User: The target is a DUF190 domain-containing protein, with this sequence: MKGTLIAFTVPTGKDRVRASAFAKAFYGQETSSHHGKYRYRRHGLMDDIPYNKLIRGVIIIQTDDVKQVTEFLEQHSAEYHVRVVELTETDREVMRLPVE

The starting design is an 83-residue minibinder: NYQSDAVTVRVYREGGTVTLDIEIYRKKADEAASILIDIFIEELGMSREDAEDIWNQIYRDIKEEPNLPIISFTVEADEENLQ

Here is the predicted structure of the unmutated complex.
Amino acid sequence: MKGTLIAFTVPTGKDRVRASAFAKAFYGQETSSHHGKYRYRRHGLMDDIPYNKLIRGVIIIQTDDVKQVTEFLEQHSAEYHVRVVELTETDREVMRLPVE
Amino acid sequence: NYQSDAVTVRVYREGGTVTLDIEIYRKKADEAASILIDIFIEELGMSREDAEDIWNQIYRDIKEEPNLPIISFTVEADEENLQ
Repeated sequence: MKGTLIAFTVPTGKDRVRASAFAKAFYGQETSSHHGKYRYRRHGLMDDIPYNKLIRGVIIIQTDDVKQVTEFLEQHSAEYHVRVVELTETDREVMRLPVE
Repeated sequence: NYQSDAVTVRVYREGGTVTLDIEIYRKKADEAASILIDIFIEELGMSREDAEDIWNQIYRDIKEEPNLPIISFTVEADEENLQ
């Protein structure tokens, strides 16, 4: 089964606020509030897209999702590279894809 | 469910949990504040202080976002913890 690897960087330099804002928009962020009485989540793009994060700035996704992800990266002025790859069994398990 | 020019909220009550799915137009965040605070109080049983604290967190996230026109959030509480 084939998928797509995206390697990307966010050109925020040393601006930690902009780097944090990107991470929240891309991956989302969950916070418990008032001793766990309330659960608050900022939703990110990848909440809706099956992916396996290999390392910082490197993800595996389904090829059908590439355009949505690359458009998001471009909207945030991120540089990226795209490669078609063979999905490993671990990739399919983490992404919760159908077993063939 | 709630709909305005600034914010959309969908309310779900299932399995002893109340969940709000929230979409806010970033440029209308100030208009959304009172609407959401009232919804937090009414639907989640928050005190006004707690509702304002959650809103301040949401507002900070909105102010930090430079690009997206609509920002989405979920706020949940278990009904047993609302008494």

Where do they meet?

Expert: The binder's third strand pairs with the target's backbone at R39, R41 and H43. Its second helix lies against target H34, Y38 and Y40 and reaches target V17 and K24, while the following loop approaches target R42 and H76. Much of the site is aromatic or basic. All structures and outcomes here are computed rather than measured, so real binding may differ. I label target residues as such; the rest are the binder's.

User: Take the best design so far as the baseline, beginning with the starting sequence. What do the replacements P69S and V75Y do?

Expert: This design scores below the baseline. Loop position 69 has no lasting target contact with either side chain. On the strand, V75 only grazes target R39 and Y40, whereas tyrosine rests against that Y40. The helix loses contacts with target H34, Y38 and Y40, perhaps through crowding, though removing a rigid proline could also matter.

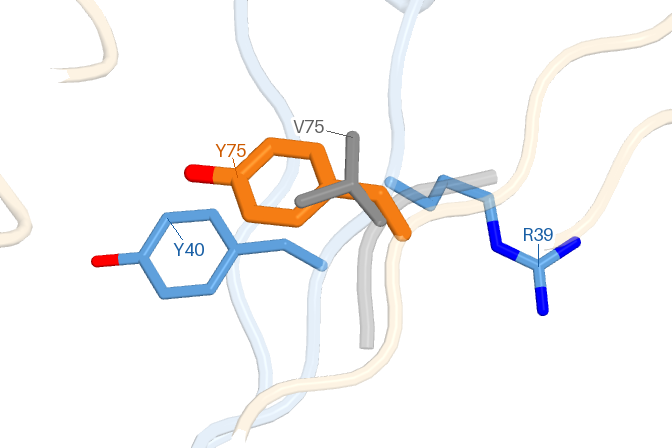
V75Y is shown near target R39 and Y40, with the old side chain gray, the new one orange and target residues blue. Throughout, dashed lines are the polar contacts of just the one model drawn; the text goes by what most predictions agree on, which may be fewer bonds.

User: What about D61F, L68D and E76K?

Expert: Computed binding goes down sharply. In the baseline, helix residue D61 forms a salt bridge with target K24 and a hydrogen bond with target Y40, loop residue L68 skims target F72 and its surroundings, and strand residue E76 pairs with target R39. The new complex cannot be placed reliably, so its contacts are unknown. Removing acids that face basic residues is one plausible cause.

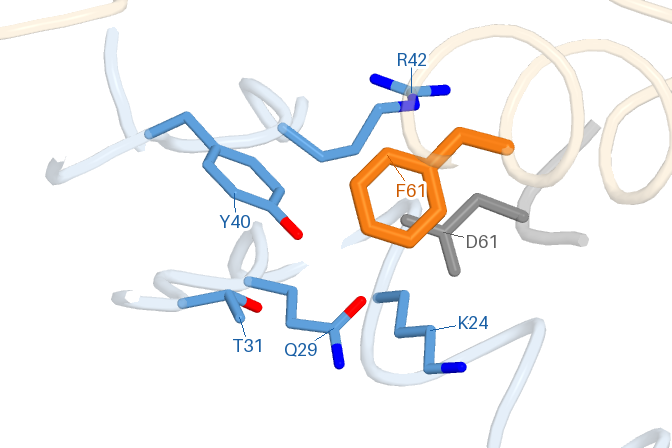
D61F is shown with target K24, Q29, T31, Y40 and R42.

User: And E64N with D78N?

Expert: The prediction hardly moves. On the helix, N64 still touches target V17 but loses the salt bridge to target K24. On the strand, N78 gives up the one to target R39. Both bridges appear dispensable here, possibly because D61 and E76 serve the same partners.

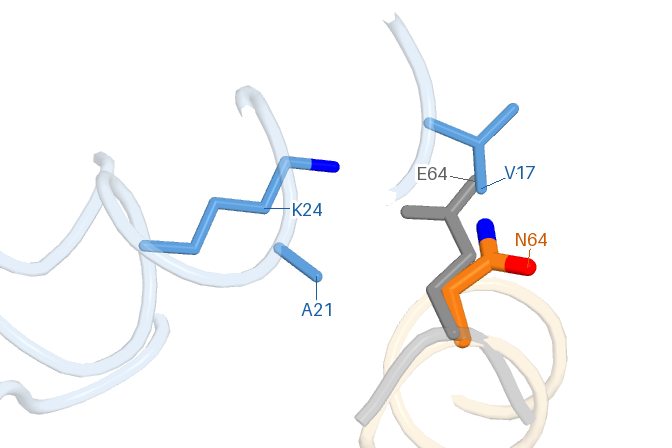
E64N appears beside target V17, A21 and K24.

User: How do Q57Y, E76Y and D78Q fare?

Expert: They score level with the baseline. Helix position 57 stays against target Y40 and adds target T31. Y76 keeps the backbone hydrogen bond to target R39 and gains a hydrogen bond to target E30, while Q78 loses contact. These gains may offset the lost salt bridges to target R39.

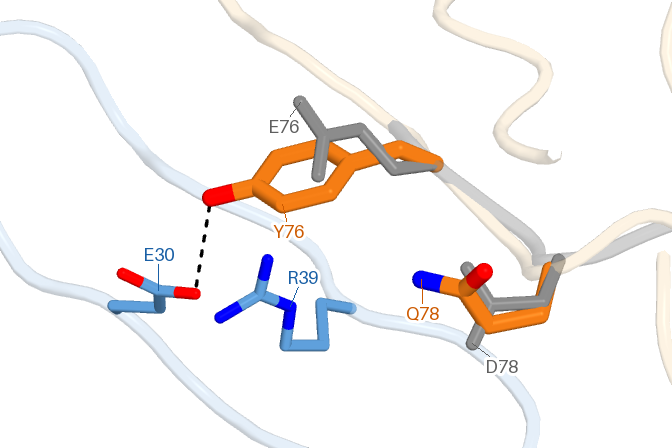
E76Y and D78Q are drawn with target E30 and R39.

User: What happens with D30E, E76S and N81L?

Expert: Computed binding is essentially unchanged. Position 30, in the first helix, stays out of steady contact, and loop position 81 only brushes target K37 either way. S76 exchanges the salt bridge to target R39 for a hydrogen bond and preserves the backbone pairing, suggesting that its charge is optional.

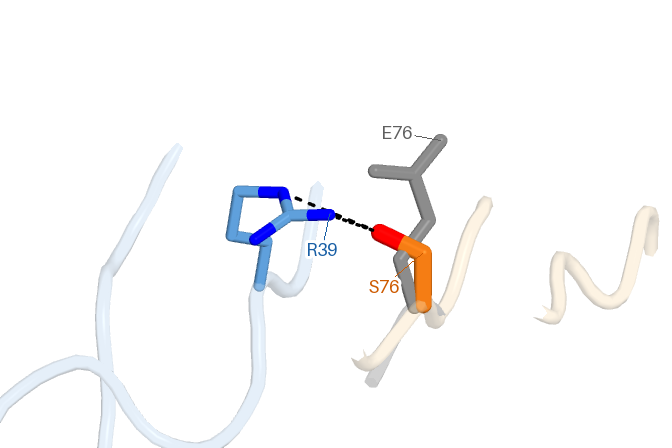
E76S is shown next to target R39.

User: Consider E64R, E65W and F73W.

Expert: The design comes out far behind in the prediction. Originally, E64 pairs with target K24, loop residue E65 pairs with target R42, and strand residue F73 lies against target Y40 and R42. No dependable arrangement emerges for the variant. Charge repulsion and added bulk are possible causes, but cannot be separated.

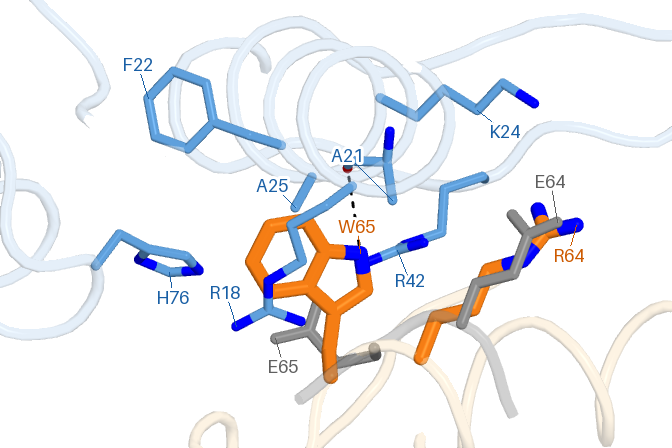
E65W and E64R appear with target R18, A21, F22, K24, A25, R42 and H76.

User: What do Q57N and A77M give?

Expert: They make little difference to the prediction. The shorter N57 still reaches target Y40, and strand residue M77 touches target Y38 as alanine does. There seems to be room for a longer side chain at 77, without evident benefit.

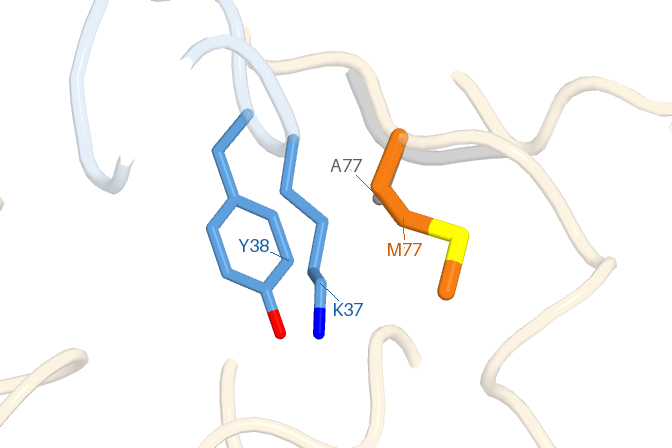
A77M is drawn beside target K37 and Y38.

User: And M46K with S72K?

Expert: This design roughly ties with the baseline. Loop residue K46 retains contact with target Y38 and adds a hydrogen bond to the backbone of target K37, but D50 loses its hold on target H34 and Y38. On the strand, K72 keeps serine's backbone bond to target H43, an interaction that needs no particular side chain.

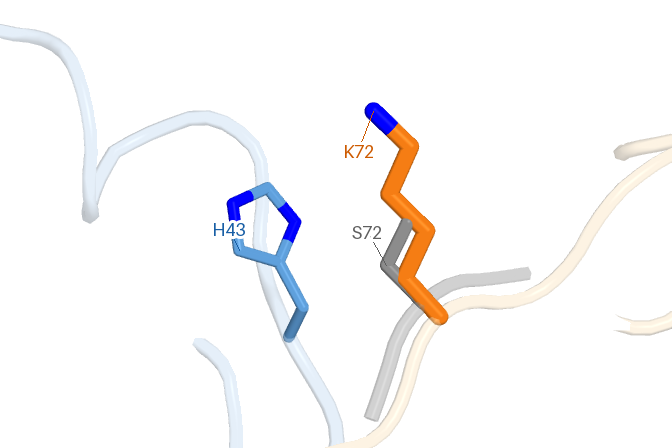
S72K is shown with target H43.

User: How about E65Q, F73W and E76Y?

Expert: Computed binding goes down. Q65 trades its salt bridge with target R42 for simple contact and a hydrogen bond to the backbone of target A21. Y76 again reaches target E30. W73 touches the same target Y40 and R42 as phenylalanine, but I58 and D61 lose their interactions with that tyrosine. The larger ring may disturb the helix, although it is not tested alone.

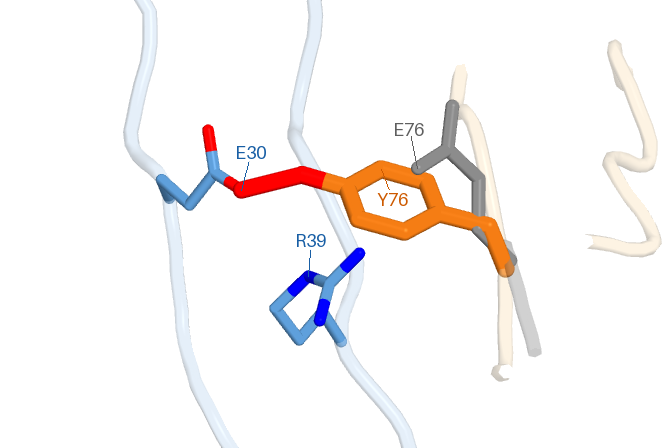
E76Y appears with target E30 and R39.

User: What follows from D50Y and E65S?

Expert: The design scores about the same as the baseline. On the helix, Y50 remains against target H34 and Y38, with its hydrogen bond moving from target H34 to target S33. S65 hydrogen-bonds to target R42 in place of the salt bridge, so a neutral residue is tolerated there in this combination.

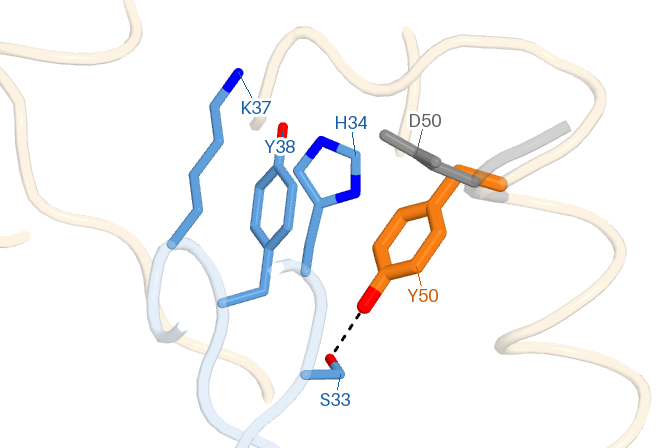
D50Y is shown among target S33, H34, K37 and Y38.

User: What about D61M, F73L and V75F?

Expert: Computed binding holds steady. M61 gives up polar bonds to target K24 and Y40 and leans on target R42. L73 keeps target R42 but leaves target Y40, which F75 now covers more fully than valine. Q57 also gains a hydrogen bond to that tyrosine, so neighbouring positions may compensate for one another.

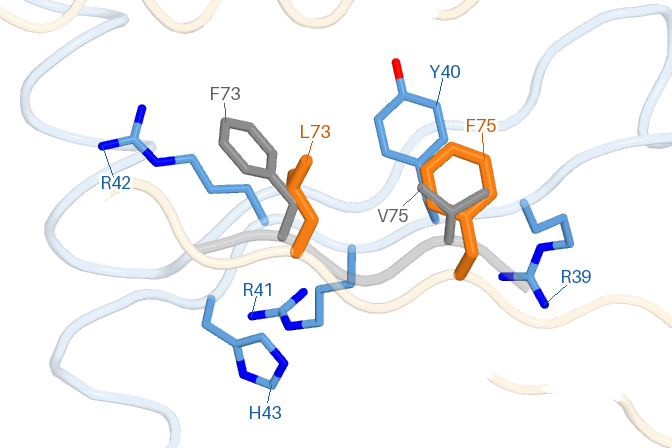
F73L and V75F are drawn with target R39, Y40, R41, R42 and H43.

User: And E64K, A77E and D78F?

Expert: These come out behind in the prediction. K64 puts a positive charge near target K24, where glutamate forms a salt bridge. E77 largely loses alanine's contact with target Y38. F78 exchanges its salt bridge for contact with target K37, Y38 and R39 and a backbone bond to that lysine, while D50 disengages. Repulsion and lost contacts plausibly outweigh the gains.

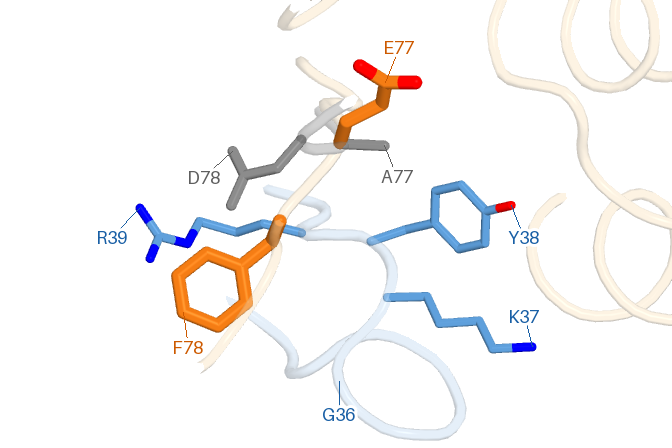
D78F and A77E are shown with target G36, K37, Y38 and R39, the old binder overlaid on the new pose.

User: How do E65N and S72M compare?

Expert: They score below the baseline. N65 has a hydrogen bond to target R42 instead of a salt bridge, M72 preserves serine's contacts with target H43, and N67 leaves target H76. Since S65 makes a similar exchange without an overall penalty, the contacts do not clearly explain this drop.

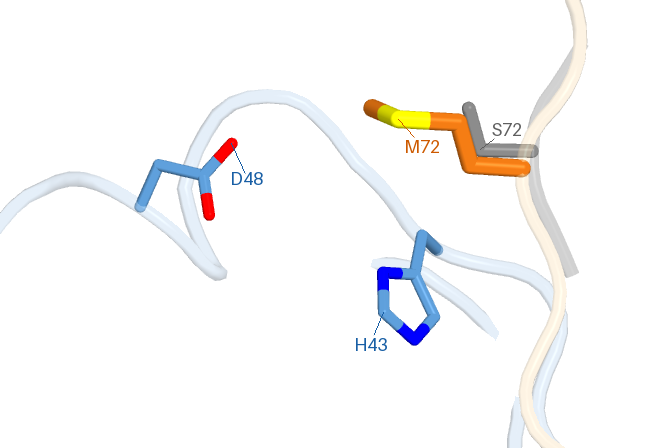
S72M appears beside target H43 and D48.

User: What do D50E, Q57M and I58M do?

Expert: Computed binding goes up, and this design becomes the baseline, carrying all three helix replacements forward. E50 still touches target H34 and Y38, but exchanges its hydrogen bond to the histidine for one to the tyrosine and adds a salt bridge to target K37. D53 now hydrogen-bonds to target H34. Both methionines lie against target Y40, like their predecessors. Glutamate's extra reach and methionine's flexible, nonpolar chain could each contribute.

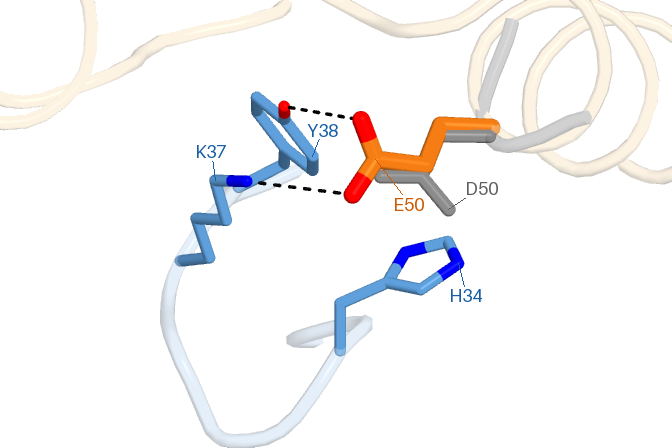
D50E is drawn with target H34, K37 and Y38.

User: What happens with L68Y and I71W?

Expert: The design scores far below the new baseline. L68 sits against target F72 and H76, whereas tyrosine meets target F72 and A25. Strand position 71 touches target R42 before and after. Elsewhere, E64 loses its bridge to target K24 and N67 loses target H76, suggesting that the bulky rings displace the loop and the end of the helix.

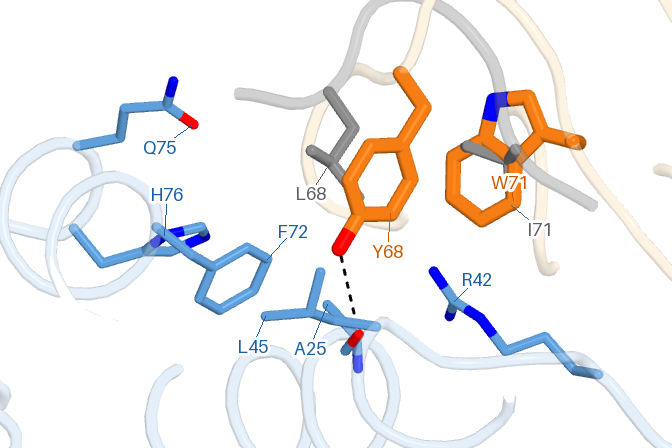
L68Y and I71W are shown with target A25, R42, L45, F72, Q75 and H76.

User: And M57I, N67H and S72N?

Expert: The prediction stays about where it is. Each replacement inherits the old contacts: I57 with target Y40, loop residue H67 with target H76, and N72 with target H43, including the backbone bond. These positions appear fairly permissive.

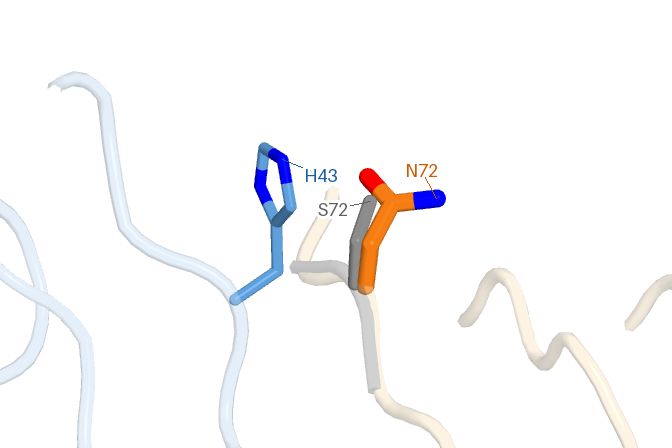
S72N is drawn next to target H43.

User: How about E50Y, N67D and E76P?

Expert: This design falls behind in the prediction. Y50 still touches target Y38 but loses glutamate's polar bonds and its contact with target H34. D67 leaves target H76 for a salt bridge with target R18. Proline, which lacks a backbone amide hydrogen, loses the strand pairing with target R39 as well as the salt bridge. The tolerated S76 and Y76 both keep that pairing, making its loss a likely contributor.

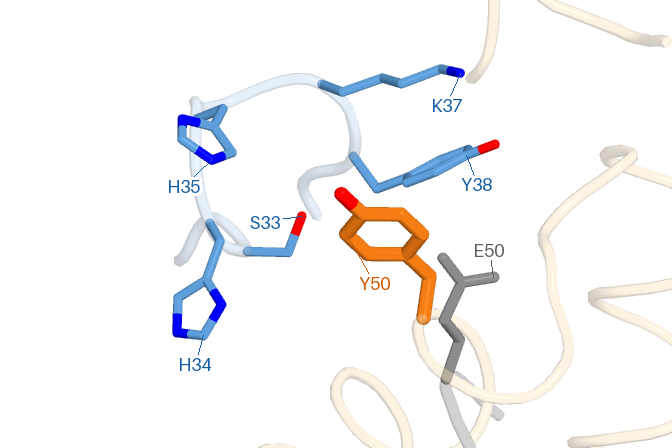
E50Y appears among target S33, H34, H35, K37 and Y38.

User: What do I71N and T74S give?

Expert: They come out ahead in the prediction, and both strand replacements join the baseline. Where isoleucine simply rests against target R42, N71 hydrogen-bonds to it, and an amide may suit that charged group better. S74 keeps threonine's backbone bond to target R41. Meanwhile, D61 gains contact with target R42, and E65 gives up its bridge there to meet target A25 and H76. Neither replacement can be credited alone.

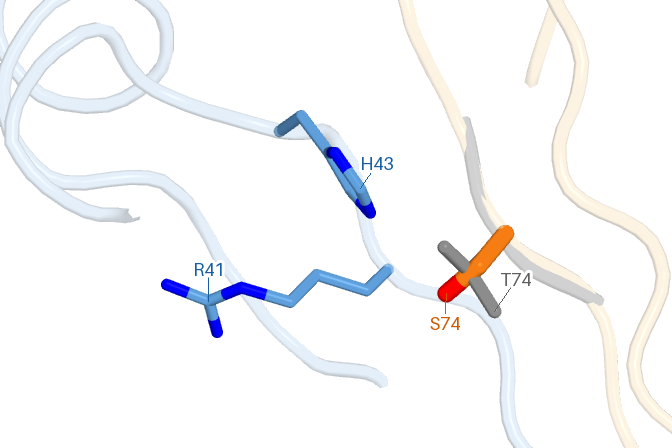
T74S is shown with target R41 and H43.

User: And M58Y with E64L?

Expert: Computed binding goes down steeply. Y58 still meets target Y40, and L64 keeps target V17 while losing the bridge to target K24. D53 also loses target H34, and D61 its hydrogen bond to target Y40. Because E64N sheds the same bridge with little effect, crowding by Y58 or a poor fit for leucine seems likelier than charge loss alone.

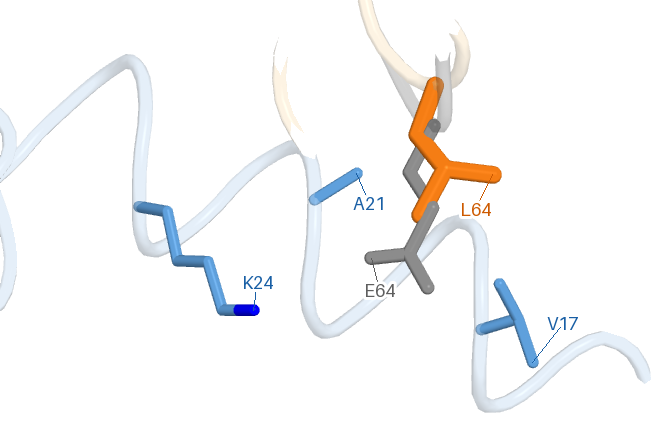
E64L is drawn beside target V17, A21 and K24.

User: Which design is best overall?

Expert: The one carrying D50E, Q57M, I58M, I71N and T74S, which scores far above the start in the prediction: NYQSDAVTVRVYREGGTVTLDIEIYRKKADEAASILIDIFIEELGMSREEAEDIWNMMYRDIKEEPNLPINSFSVEADEENLQ

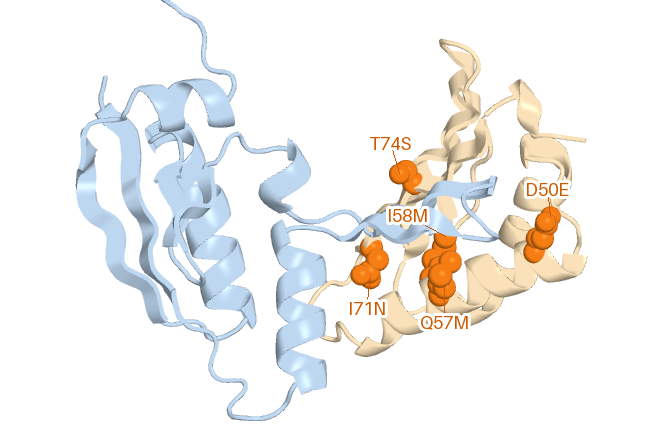
The final complex shows the target in pale blue and the binder in pale orange, with side chains that differ from the start as orange spheres.

User: What does this target want from a binder?

Expert: The predictions favor an intact strand whose backbone at 72, 74 and 76 pairs with target H43, R41 and R39. Beside it, they favor nonpolar cover for the target's tyrosines: M57, M58 and F73 around target Y40, and M46 and A77 at target Y38. Polar groups complete the favored interface, with E50 reaching target K37 and Y38, D53 at target H34, N71 at target R42, and D61 and E64 near target K24. Several salt bridges appear replaceable, and positions 57 and 72 accept varied side chains.

The predictions disfavor designs with proline at 76, positive charge at 64 or 76, or larger aromatic rings at 58, 68, 71 and 73. Those warnings are inferred from combined replacements, but together they point toward preserving the backbone pairing, avoiding like charges, and choosing side chains that reach their partners without dislodging their neighbours.